Target, the ArnR1-like winged helix-turn-helix domain-containing protein from the TACK group of archaea: MEPLRSKRTPYEIVWQILDYCRKPRKLTQIIQACNLNTSRAKKYLELLISKEMLSKNEEKYKTTKKGLNYLNLMQEVYQALFS

Starting antibody Fv, VH then VL: VH: EVQLQESGPGLVKPSETLSLTCTVSGFSLSSYAVSWVRQPPGKGLEWLGVMGSKGITFYNSVFKSRLTISKDNSKNQVSLKLSSVTAADTAVYYCARLDKESITIMYWGQGTLVTVSS VL: DIVLTQSPDSLAVSLGERATINCRASESSIISDNLDIHWFQQKPGQPPKLLIYRNSNRASGIPDRFSGSGSRTDFTLTISSLQAEDVAVYYCHQMNQLPFTFGGGTKVEIK

Structure prediction before any mutation:
């Protein structure tokens, strides 16, 4: 993970969260894995839930089918950045 | 040579289904995403949706369930269906391919006019 | 959804003078930060043609009088010395977030 050499865009952060939460994850796990602070993580998670790309169940967050489709398409569009 | 060409009936009656085909050449639909974009006469461009290389789609929610995009990789065809059309759906319809290096739409078809009229 | 608002809706510029077109992105959250904006030129009866991609990169074959600038949510297309063949409608476009969207267009005419 090399985010400190260049500032991640909000869209890259969204993609990281959606990919990490393919399996159910707690807030603290997301903060650590995606290199966020609590305040920023909560803002992204609330947005993704409101767009139905992420679901919350028993304090764990899991990427929905809509979220997986979004992630797949955006990765395809930006595949030069992920090679 | 990357090419895209839209085809379909130029006239559609209100309440019926608009059906268009984008025939592509010079690239594989299994490797590139294709978008549909429309433009009502005298107005701006409106993005309709995308067909990903792996068959995953995403639609502009303005059209709700009226819009379906499908493809047939072996025929080099991407299809657009828009149900329950009204005069507001009169437009030039374009298909366009995303470009991996510029990360945007670079290749456009010539467009085809569809008029919704009685 | 990211809404792109272009201004002005139309402008008239004398041959050889500078034309400036603005595109502003609006989104209610911080996730609209650091947008990539693309610019298209469209002449009557033709499909759009890519001019500028990712804010400031000219597409192949585009004259250097076309330049793009801006950051965050405010972007500009500049034509440094307007030519007769530049009479067209110009659109900004974003592919940062689905659904992808276009600005409303700016018509450029010769004064």
């Amino acid at each position: 993970m090399e985010p400190l050499r260049s500032k991640r865009t909000p869209y890259e952060i969204v993609w990281q969260i959606l990919d990490y939460c393919r399996k159910p994850r707690k807030l603290t796990q997301i903060i650590q894995a995606c290199n966020l602070n609590t305040s920023r993580a909560k803002k992204y998670l609330e947005l993704l839930i409101s767009k139905e790309m992420l679901s919350k169940n028993e304090e764990k967050y899991k990427t929905t089918k809509k979220g997986l489709n979004y992630l797949n398409l955006m990765q395809e569009v930006y595949q030069a950045l992920f090679s | 040579e990357v090419q895209l060409q839209e085809s379909g009936p130029g006239l559609v009656k209100p309440s019926e289904t608009l059906s268009l085909t984008c025939t592509v050449s010079g690239f594989s639909l299994s490797s590139y995403a294709v978008s549909w974009v429309r433009q009502p006469p005298g107005k701006g461009l409106e993005w309709l949706g995308v067909m990903g290389s792996k068959g995953i789609t995403f639609y502009n929610s303005v059209f709700k369930s009226r819009l379906t995009i499908s493809k047939d990789n072996s025929k080099n065809q991407v299809s657009l269906k828009l149900s329950s059309v009204t005069a507001a759906d009169t437009a030039v319809y374009y298909c366009a391919r995303l470009d991996k290096e510029s990360i945007t739409i670079m290749y456009w078809g010539q467009g085809t006019l569809v008029t919704v009229s009685s | 959804d990211i809404v792109l608002t272009q201004s002005p809706d139309s402008l008239a510029v004398s041959l050889g003078e500078r034309a400036t077109i603005n595109c502003r992105a609006s989104e209610s959250s911080i996730i609209s930060d650091n947008l990539d904006i693309h610019w298209f030129q469209q002449k009557p009866g033709q499909p759009p043609k890519l001019l500028i991609y990712r804010n400031s990169n000219r597409a192949s074959g585009i004259p250097d009088r076309f330049s793009g600038s801006g950051s965050r949510t405010d972007f500009t297309l500049t034509i440094s010395s307007l030519q007769a063949e530049d009479v067209a409608v110009y659109y900004c476009h974003q592919m940062n977030q689905l659904p992808f969207t276009f600005g409303g267009g700016t018509k450029v005419e010769i004064k």

Everything described here, structures and outcomes alike, was computed; no binding was tested in the laboratory. Positions are numbered sequentially along each chain. Each variant was compared with the parent, meaning the best-ranked design at that point.

In the starting model, the antibody sat mainly on a target helix that includes N69, Y70, N72, L73, M74, E76, V77, Y78 and Q79. The surface was largely greasy and aromatic, with polar and charged groups among the hydrophobic ones. On the VH side, I56 covered N69, N72 and L73, V50 also met L73, and L98 and I103 lay against V77, with I103 reaching Y78. A33 and S53 made backbone H-bonds to E76, which S53 also engaged through its side chain. K100 both H-bonded to Q79 and rested on it. On the VL side, N96 lay against Y11, L98 and F100 covered hydrophobic parts of the helix, and M95 touched V77 and made a backbone H-bond to Y78.

## Variant 1: VH position 56

This swap was I to V at position 56 of VH, in CDR-H2. It was predicted to be neutral, and the parent stayed in place. I56 had covered the target's N69, N72 and L73; V56 still reached N69 and L73 but no longer N72. V is one carbon smaller than I and just as greasy, so the contact with L73 probably mattered more than the one with N72.

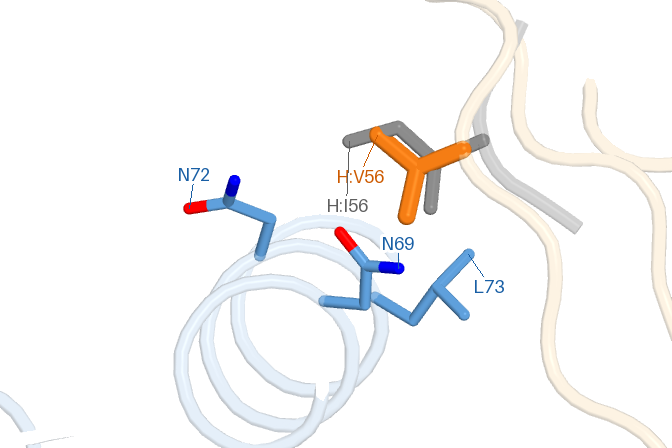
VH I56 to V, with the old side chain in gray, the new one in orange and the target's N69, N72 and L73 in blue. Throughout, dashed lines are the polar contacts of just the one model drawn; the text counts only contacts that most of the models share.

## Variant 2: VL position 35

L became I at position 35 of VL, in CDR-L1. The swap was predicted to be strongly deleterious, so the parent was kept. L35 had no lasting contact with the target, and the model of the variant settled on no reliable binding arrangement. The two side chains have the same size and greasiness and differ only in shape. Direct contacts therefore do not explain the result; an effect within the antibody is possible but was not shown.

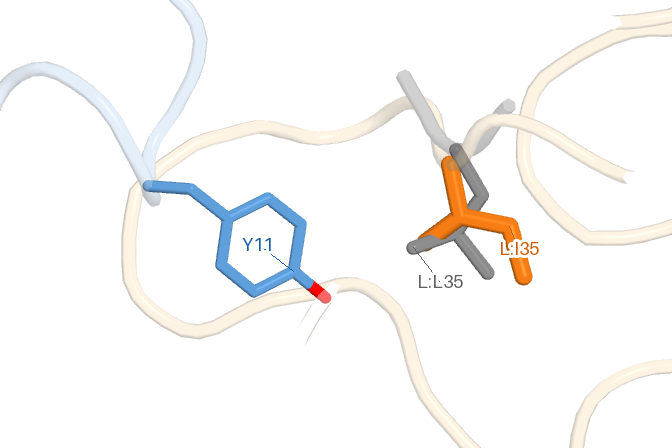
VL L35 to I, with the variant laid onto the earlier design's pose and the target's Y11 drawn.

## Variant 3: VL position 96

At position 96 of VL, in CDR-L3, N was replaced by D. This variant was predicted to bind much more weakly, and the parent remained. N96 had rested against the target's Y11, whereas the D96 model gave no trustworthy placement on the target. N and D are almost the same size, so the likeliest culprit is the negative charge that D brought to an aromatic neighbor.

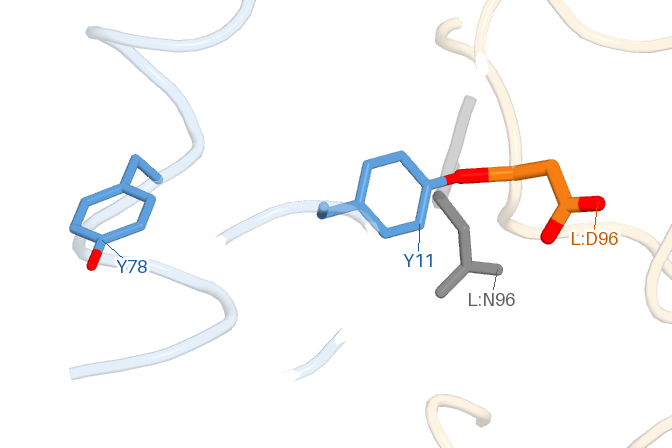
VL N96 to D, with the target's Y11 and Y78 drawn.

## Variant 4: VH position 103 and VL position 31

Two swaps were made together: I to K at position 103 of VH, in CDR-H3, and I to L at position 31 of VL, in CDR-L1. The modelled interface deteriorated, and the parent was not replaced. I103 had covered V77 and Y78; K103 left V77, H-bonded to Y78 and lay along Y78 and F82. I31 had only grazed P10 and Y44, while L31 settled on Y11. The whole pose shifted, moving A33 and V50 onto L81 and costing the backbone H-bonds from A33 and S53 to E76. A charged K in place of a greasy I suits V77 poorly, which may have contributed, but the two swaps cannot be separated.

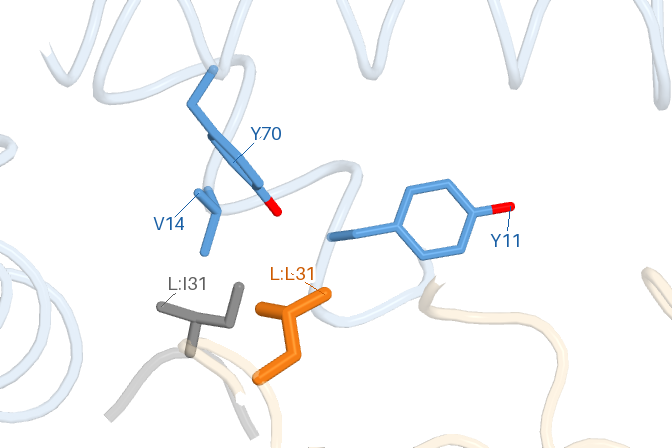
VL I31 to L, with the old binder laid onto the new pose and the target's Y11, V14 and Y70 drawn.

## Variant 5: VH position 54

K gave way to Y at position 54 of VH, in CDR-H2. The prediction was strongly deleterious, leaving the parent unchanged. K54 had lain at the margin of the interface, just within reach of the target's E76; with Y54, the model found no dependable pose. Losing a positive charge beside an acidic residue is a plausible reason, though so slight a contact hardly accounts for so large an effect.

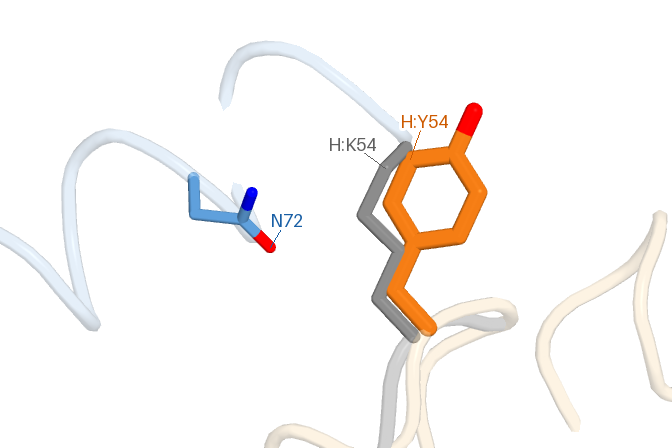
VH K54 to Y, with the variant laid onto the earlier design's pose and the target's N72 drawn.

## Variant 6: VL position 97

Q was exchanged for W at position 97 of VL, in CDR-L3. This swap was predicted to be beneficial, and the variant became the new parent. Q97 had made only marginal contact with K51, Y70 and M74. W97 instead lay across P10, Y11 and V14, a patch the parent had used little. A large aromatic side chain suits such a greasy surface better than a polar one, which probably explains the gain.

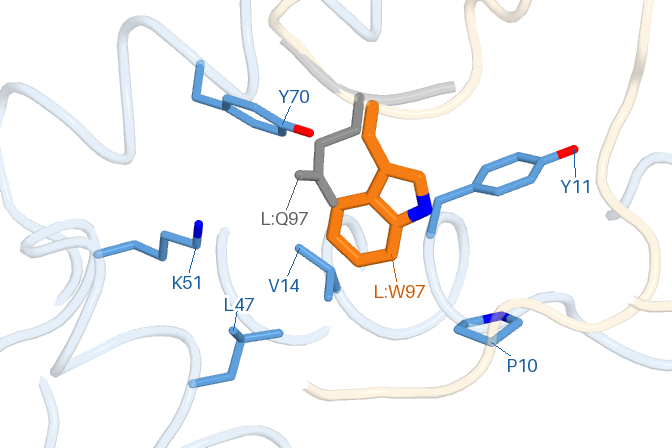
VL Q97 to W, with the target's P10, Y11, V14, L47, K51 and Y70 drawn.

## Variant 7: VH position 53 and VL position 36

This variant paired S to R at position 53 of VH, in CDR-H2, with D to Y at position 36 of VL, in CDR-L1. It was predicted to bind far more weakly, so the W97 design remained the parent. S53 had H-bonded to E76 through both backbone and side chain; R53 kept the backbone bond and lay against E76. D36 had formed a salt bridge with R5 and an H-bond to Y11, and Y36 lost both as it turned to Y78. Backbone H-bonds from A33 to E76 and from VL L98 to Y70 also disappeared. The loss of D36's negative charge opposite R5 is a likely contributor, but the swaps were not tested apart.

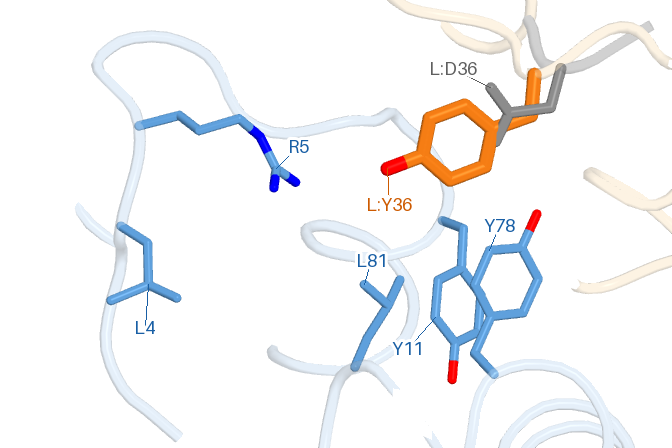
VL D36 to Y, with the target's L4, R5, Y11, Y78 and L81 drawn.

## Variant 8: VH position 57

T was changed to A at position 57 of VH, in CDR-H2. The swap was predicted to be deleterious, and the parent held its place. T57 had made a light contact with L73 that A57 did not keep. Around it, I56 lost N72 and L73 and VL L98 lost M74, while F58 gained N69, Y70 and L73. The smaller A may have left this loop less well supported against the helix, with F58's gains not making up for the losses.

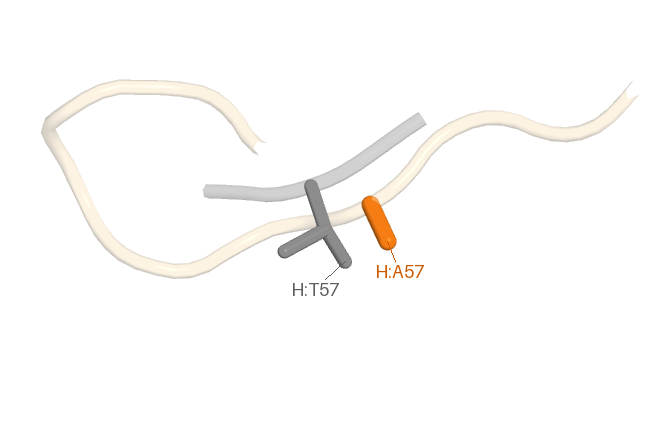
VH T57 to A, where no target residue lies close enough to be drawn.

## Variant 9: VH position 32 and VL position 32

Both chains changed at position 32: Y to L in VH, in CDR-H1, and S to H in VL, in CDR-L1. The modelled interface deteriorated, and the parent was retained. VH position 32 grazed E76 before and after, and VL position 32 had no lasting contact either way. The changes lay elsewhere: VL L98 lost its backbone H-bond to Y70, VH I103 gained L81, and VL R54 came near the target's R5. Two positive charges close together are unfavorable, but the contacts do not show which swap was responsible.

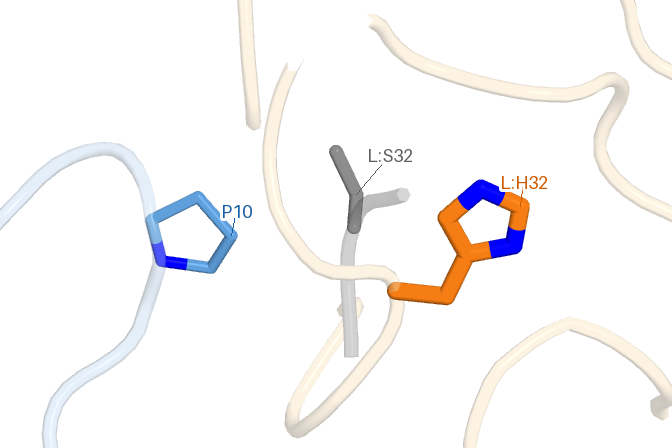
VL S32 to H, with the target's P10 drawn.

## Variant 10: VH position 100 and VL position 29

K to P at position 100 of VH, in CDR-H3, was combined with S to N at position 29 of VL, in CDR-L1. Together they were predicted to be beneficial, and this variant became the parent. K100 had H-bonded to Q79; P100 gave up that bond and rested against the same residue. Position 29 had no steady target contact with either side chain. P is more rigid than K and could have steadied the loop, but the contacts alone do not account for the gain, nor can it be assigned to one swap.

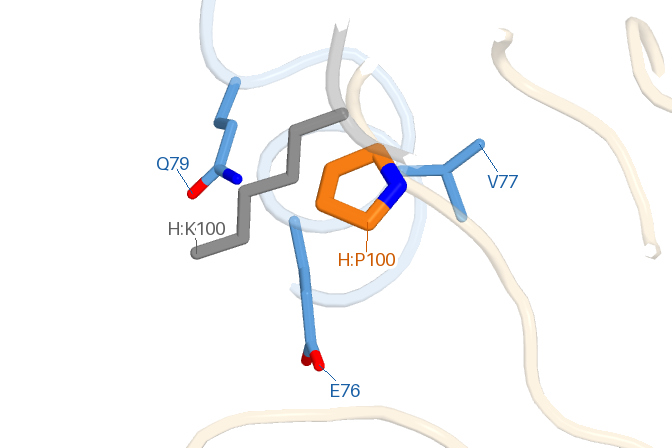
VH K100 to P, with the target's E76, V77 and Q79 drawn.

## Variant 11: VH position 103 and VL position 31

Here I became R at position 103 of VH while I became L at position 31 of VL. The pair was predicted to be strongly deleterious, and the parent was kept. I103 had covered V77 and Y78. R103 stayed on Y78 and formed a salt bridge with E12, but it also sat near the positively charged R5. I31, which in this parent rested on L47, lost steady contact once it was L. S53's side-chain H-bond to E76, I56's contact with N69 and N96's H-bond to Y78 also went. Charge repulsion with R5 may have added to the cost, though the swaps were again made together.

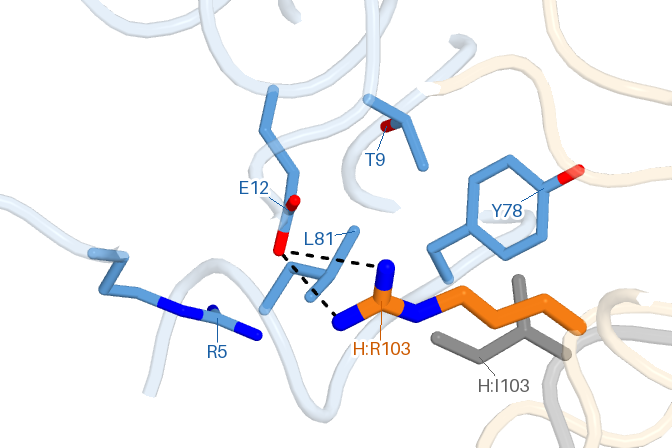
VH I103 to R, with the old binder laid onto the new pose and the target's R5, T9, E12, Y78 and L81 drawn.

## Variant 12: VL position 100

F was replaced by W at position 100 of VL, in CDR-L3. This was predicted to bind more weakly, so the parent stood. F100 had lain on M74, whereas W100 moved to V77. I56 lost L73, N96 lost its H-bond to Y78 and W97 came off P10, despite new contacts from VH F58, L98 and I103. Both side chains are aromatic, so the extra bulk of W probably disturbed neighbors that had already fitted well.

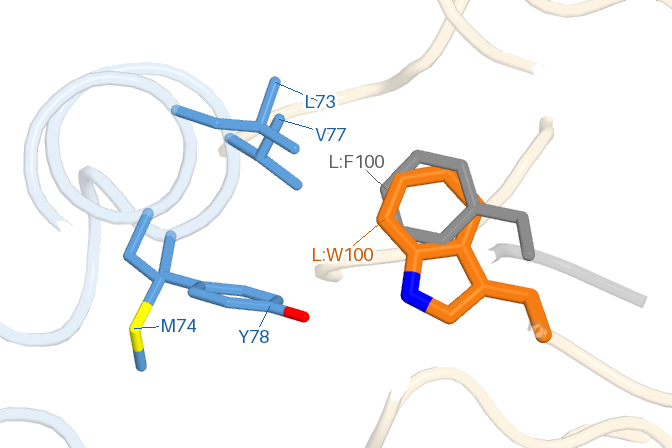
VL F100 to W, with the target's L73, M74, V77 and Y78 drawn.

## Variant 13: VL positions 31 and 96

Two VL swaps were joined: I to S at position 31 and N to A at position 96. The modelled interface deteriorated sharply, and the parent was not displaced. S31 lost the hold on L47. N96 had H-bonded to Y11 and Y78 and lain on Y11, while A96 made only faint contacts there. W97 also left P10 and Y11 for K51 and Y70. A cannot replace the side-chain H-bonds of N, a likely part of the loss, but S31 may share the blame.

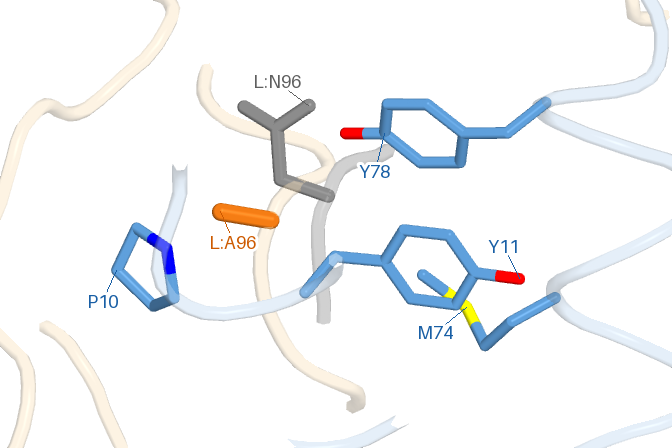
VL N96 to A, with the target's P10, Y11, M74 and Y78 drawn.

## Variant 14: VH position 56 and VL position 96

I to M at position 56 of VH came with N to W at position 96 of VL. The combination was predicted to be strongly deleterious, and the parent continued. M56 kept N69 and N72 but lost L73. W96 covered Y11 and Y78 and made backbone H-bonds to Y70 and Y78, yet the side-chain bonds of N96 were gone. W97 left P10 for K51 and Y70. The bulk of W96 may have crowded W97, although M56 could also have contributed.

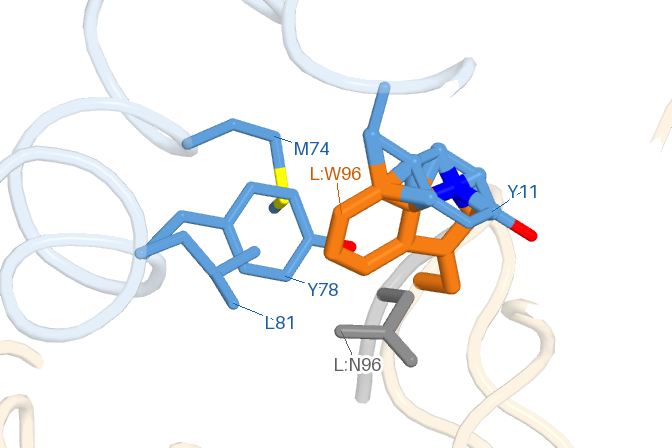
VL N96 to W, with the target's Y11, M74, Y78 and L81 drawn.

## Variant 15: VL position 33

D was swapped for G at position 33 of VL, in CDR-L1. It was predicted to be deleterious, and the parent was retained. Position 33 grazed P10 both before and after, so its own contact explains little. Nearby, however, I31 lost L47, N96 lost its H-bond to Y78, and W97 exchanged P10 for Y70. G is more flexible than D, and a looser loop might account for these losses.

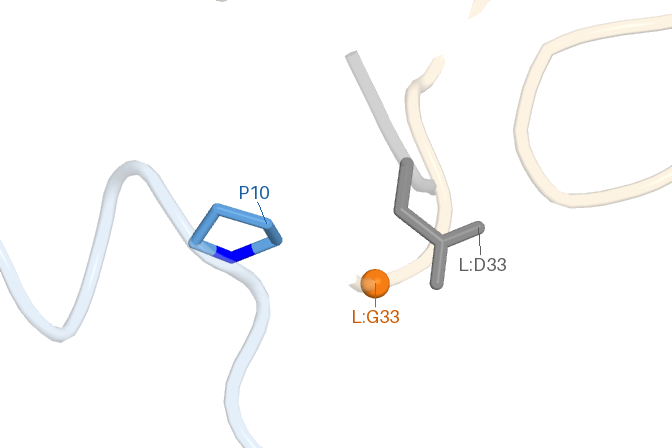
VL D33 to G, with the target's P10 drawn.

## The final design

The best-ranked design was the parent established by variant 10. It carried W97 and N29 in VL and P100 in VH, and was predicted to bind more tightly than the start.

Final Fv, VH then VL: VH: EVQLQESGPGLVKPSETLSLTCTVSGFSLSSYAVSWVRQPPGKGLEWLGVMGSKGITFYNSVFKSRLTISKDNSKNQVSLKLSSVTAADTAVYYCARLDPESITIMYWGQGTLVTVSS VL: DIVLTQSPDSLAVSLGERATINCRASESNIISDNLDIHWFQQKPGQPPKLLIYRNSNRASGIPDRFSGSGSRTDFTLTISSLQAEDVAVYYCHQMNWLPFTFGGGTKVEIK

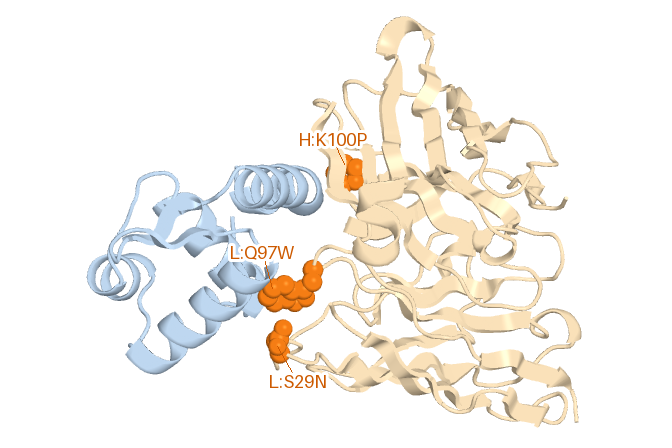
The whole final complex, with the target in pale blue, the binder in pale orange and the side chains that differ from the start shown as orange spheres.

## What this target wants from a binder

The predictions favor a greasy VH surface over the helix around L73 and V77. Position 56 should carry a branched hydrophobic residue: I and V ranked alike, while M was tried only beside another swap. Position 103 appears to want I, since K and R both fared worse, though always alongside a change at VL 31. T57 and K54 are best left alone, and the backbone H-bonds of A33 and S53 to E76 are worth preserving.

In VL, position 97 favors a broad aromatic side chain over P10, Y11 and V14. Beside it, position 96 favors a small, neutral, H-bonding N for Y11 and Y78. D alone was predicted to be costly there; A and W also did badly, but with partners. F suits position 100 better than the bulkier W. D36, facing R5, looks worth keeping, although its loss was never tested alone. L35 and D33 also merit caution despite their scant contact with the target.

P100 in VH came with N29 in VL, so that gain belongs to the pair. Above all, the predictions advise against putting charge where the surface is greasy or aromatic, placing positive groups near R5, and adding bulk where CDR-L3 already fits.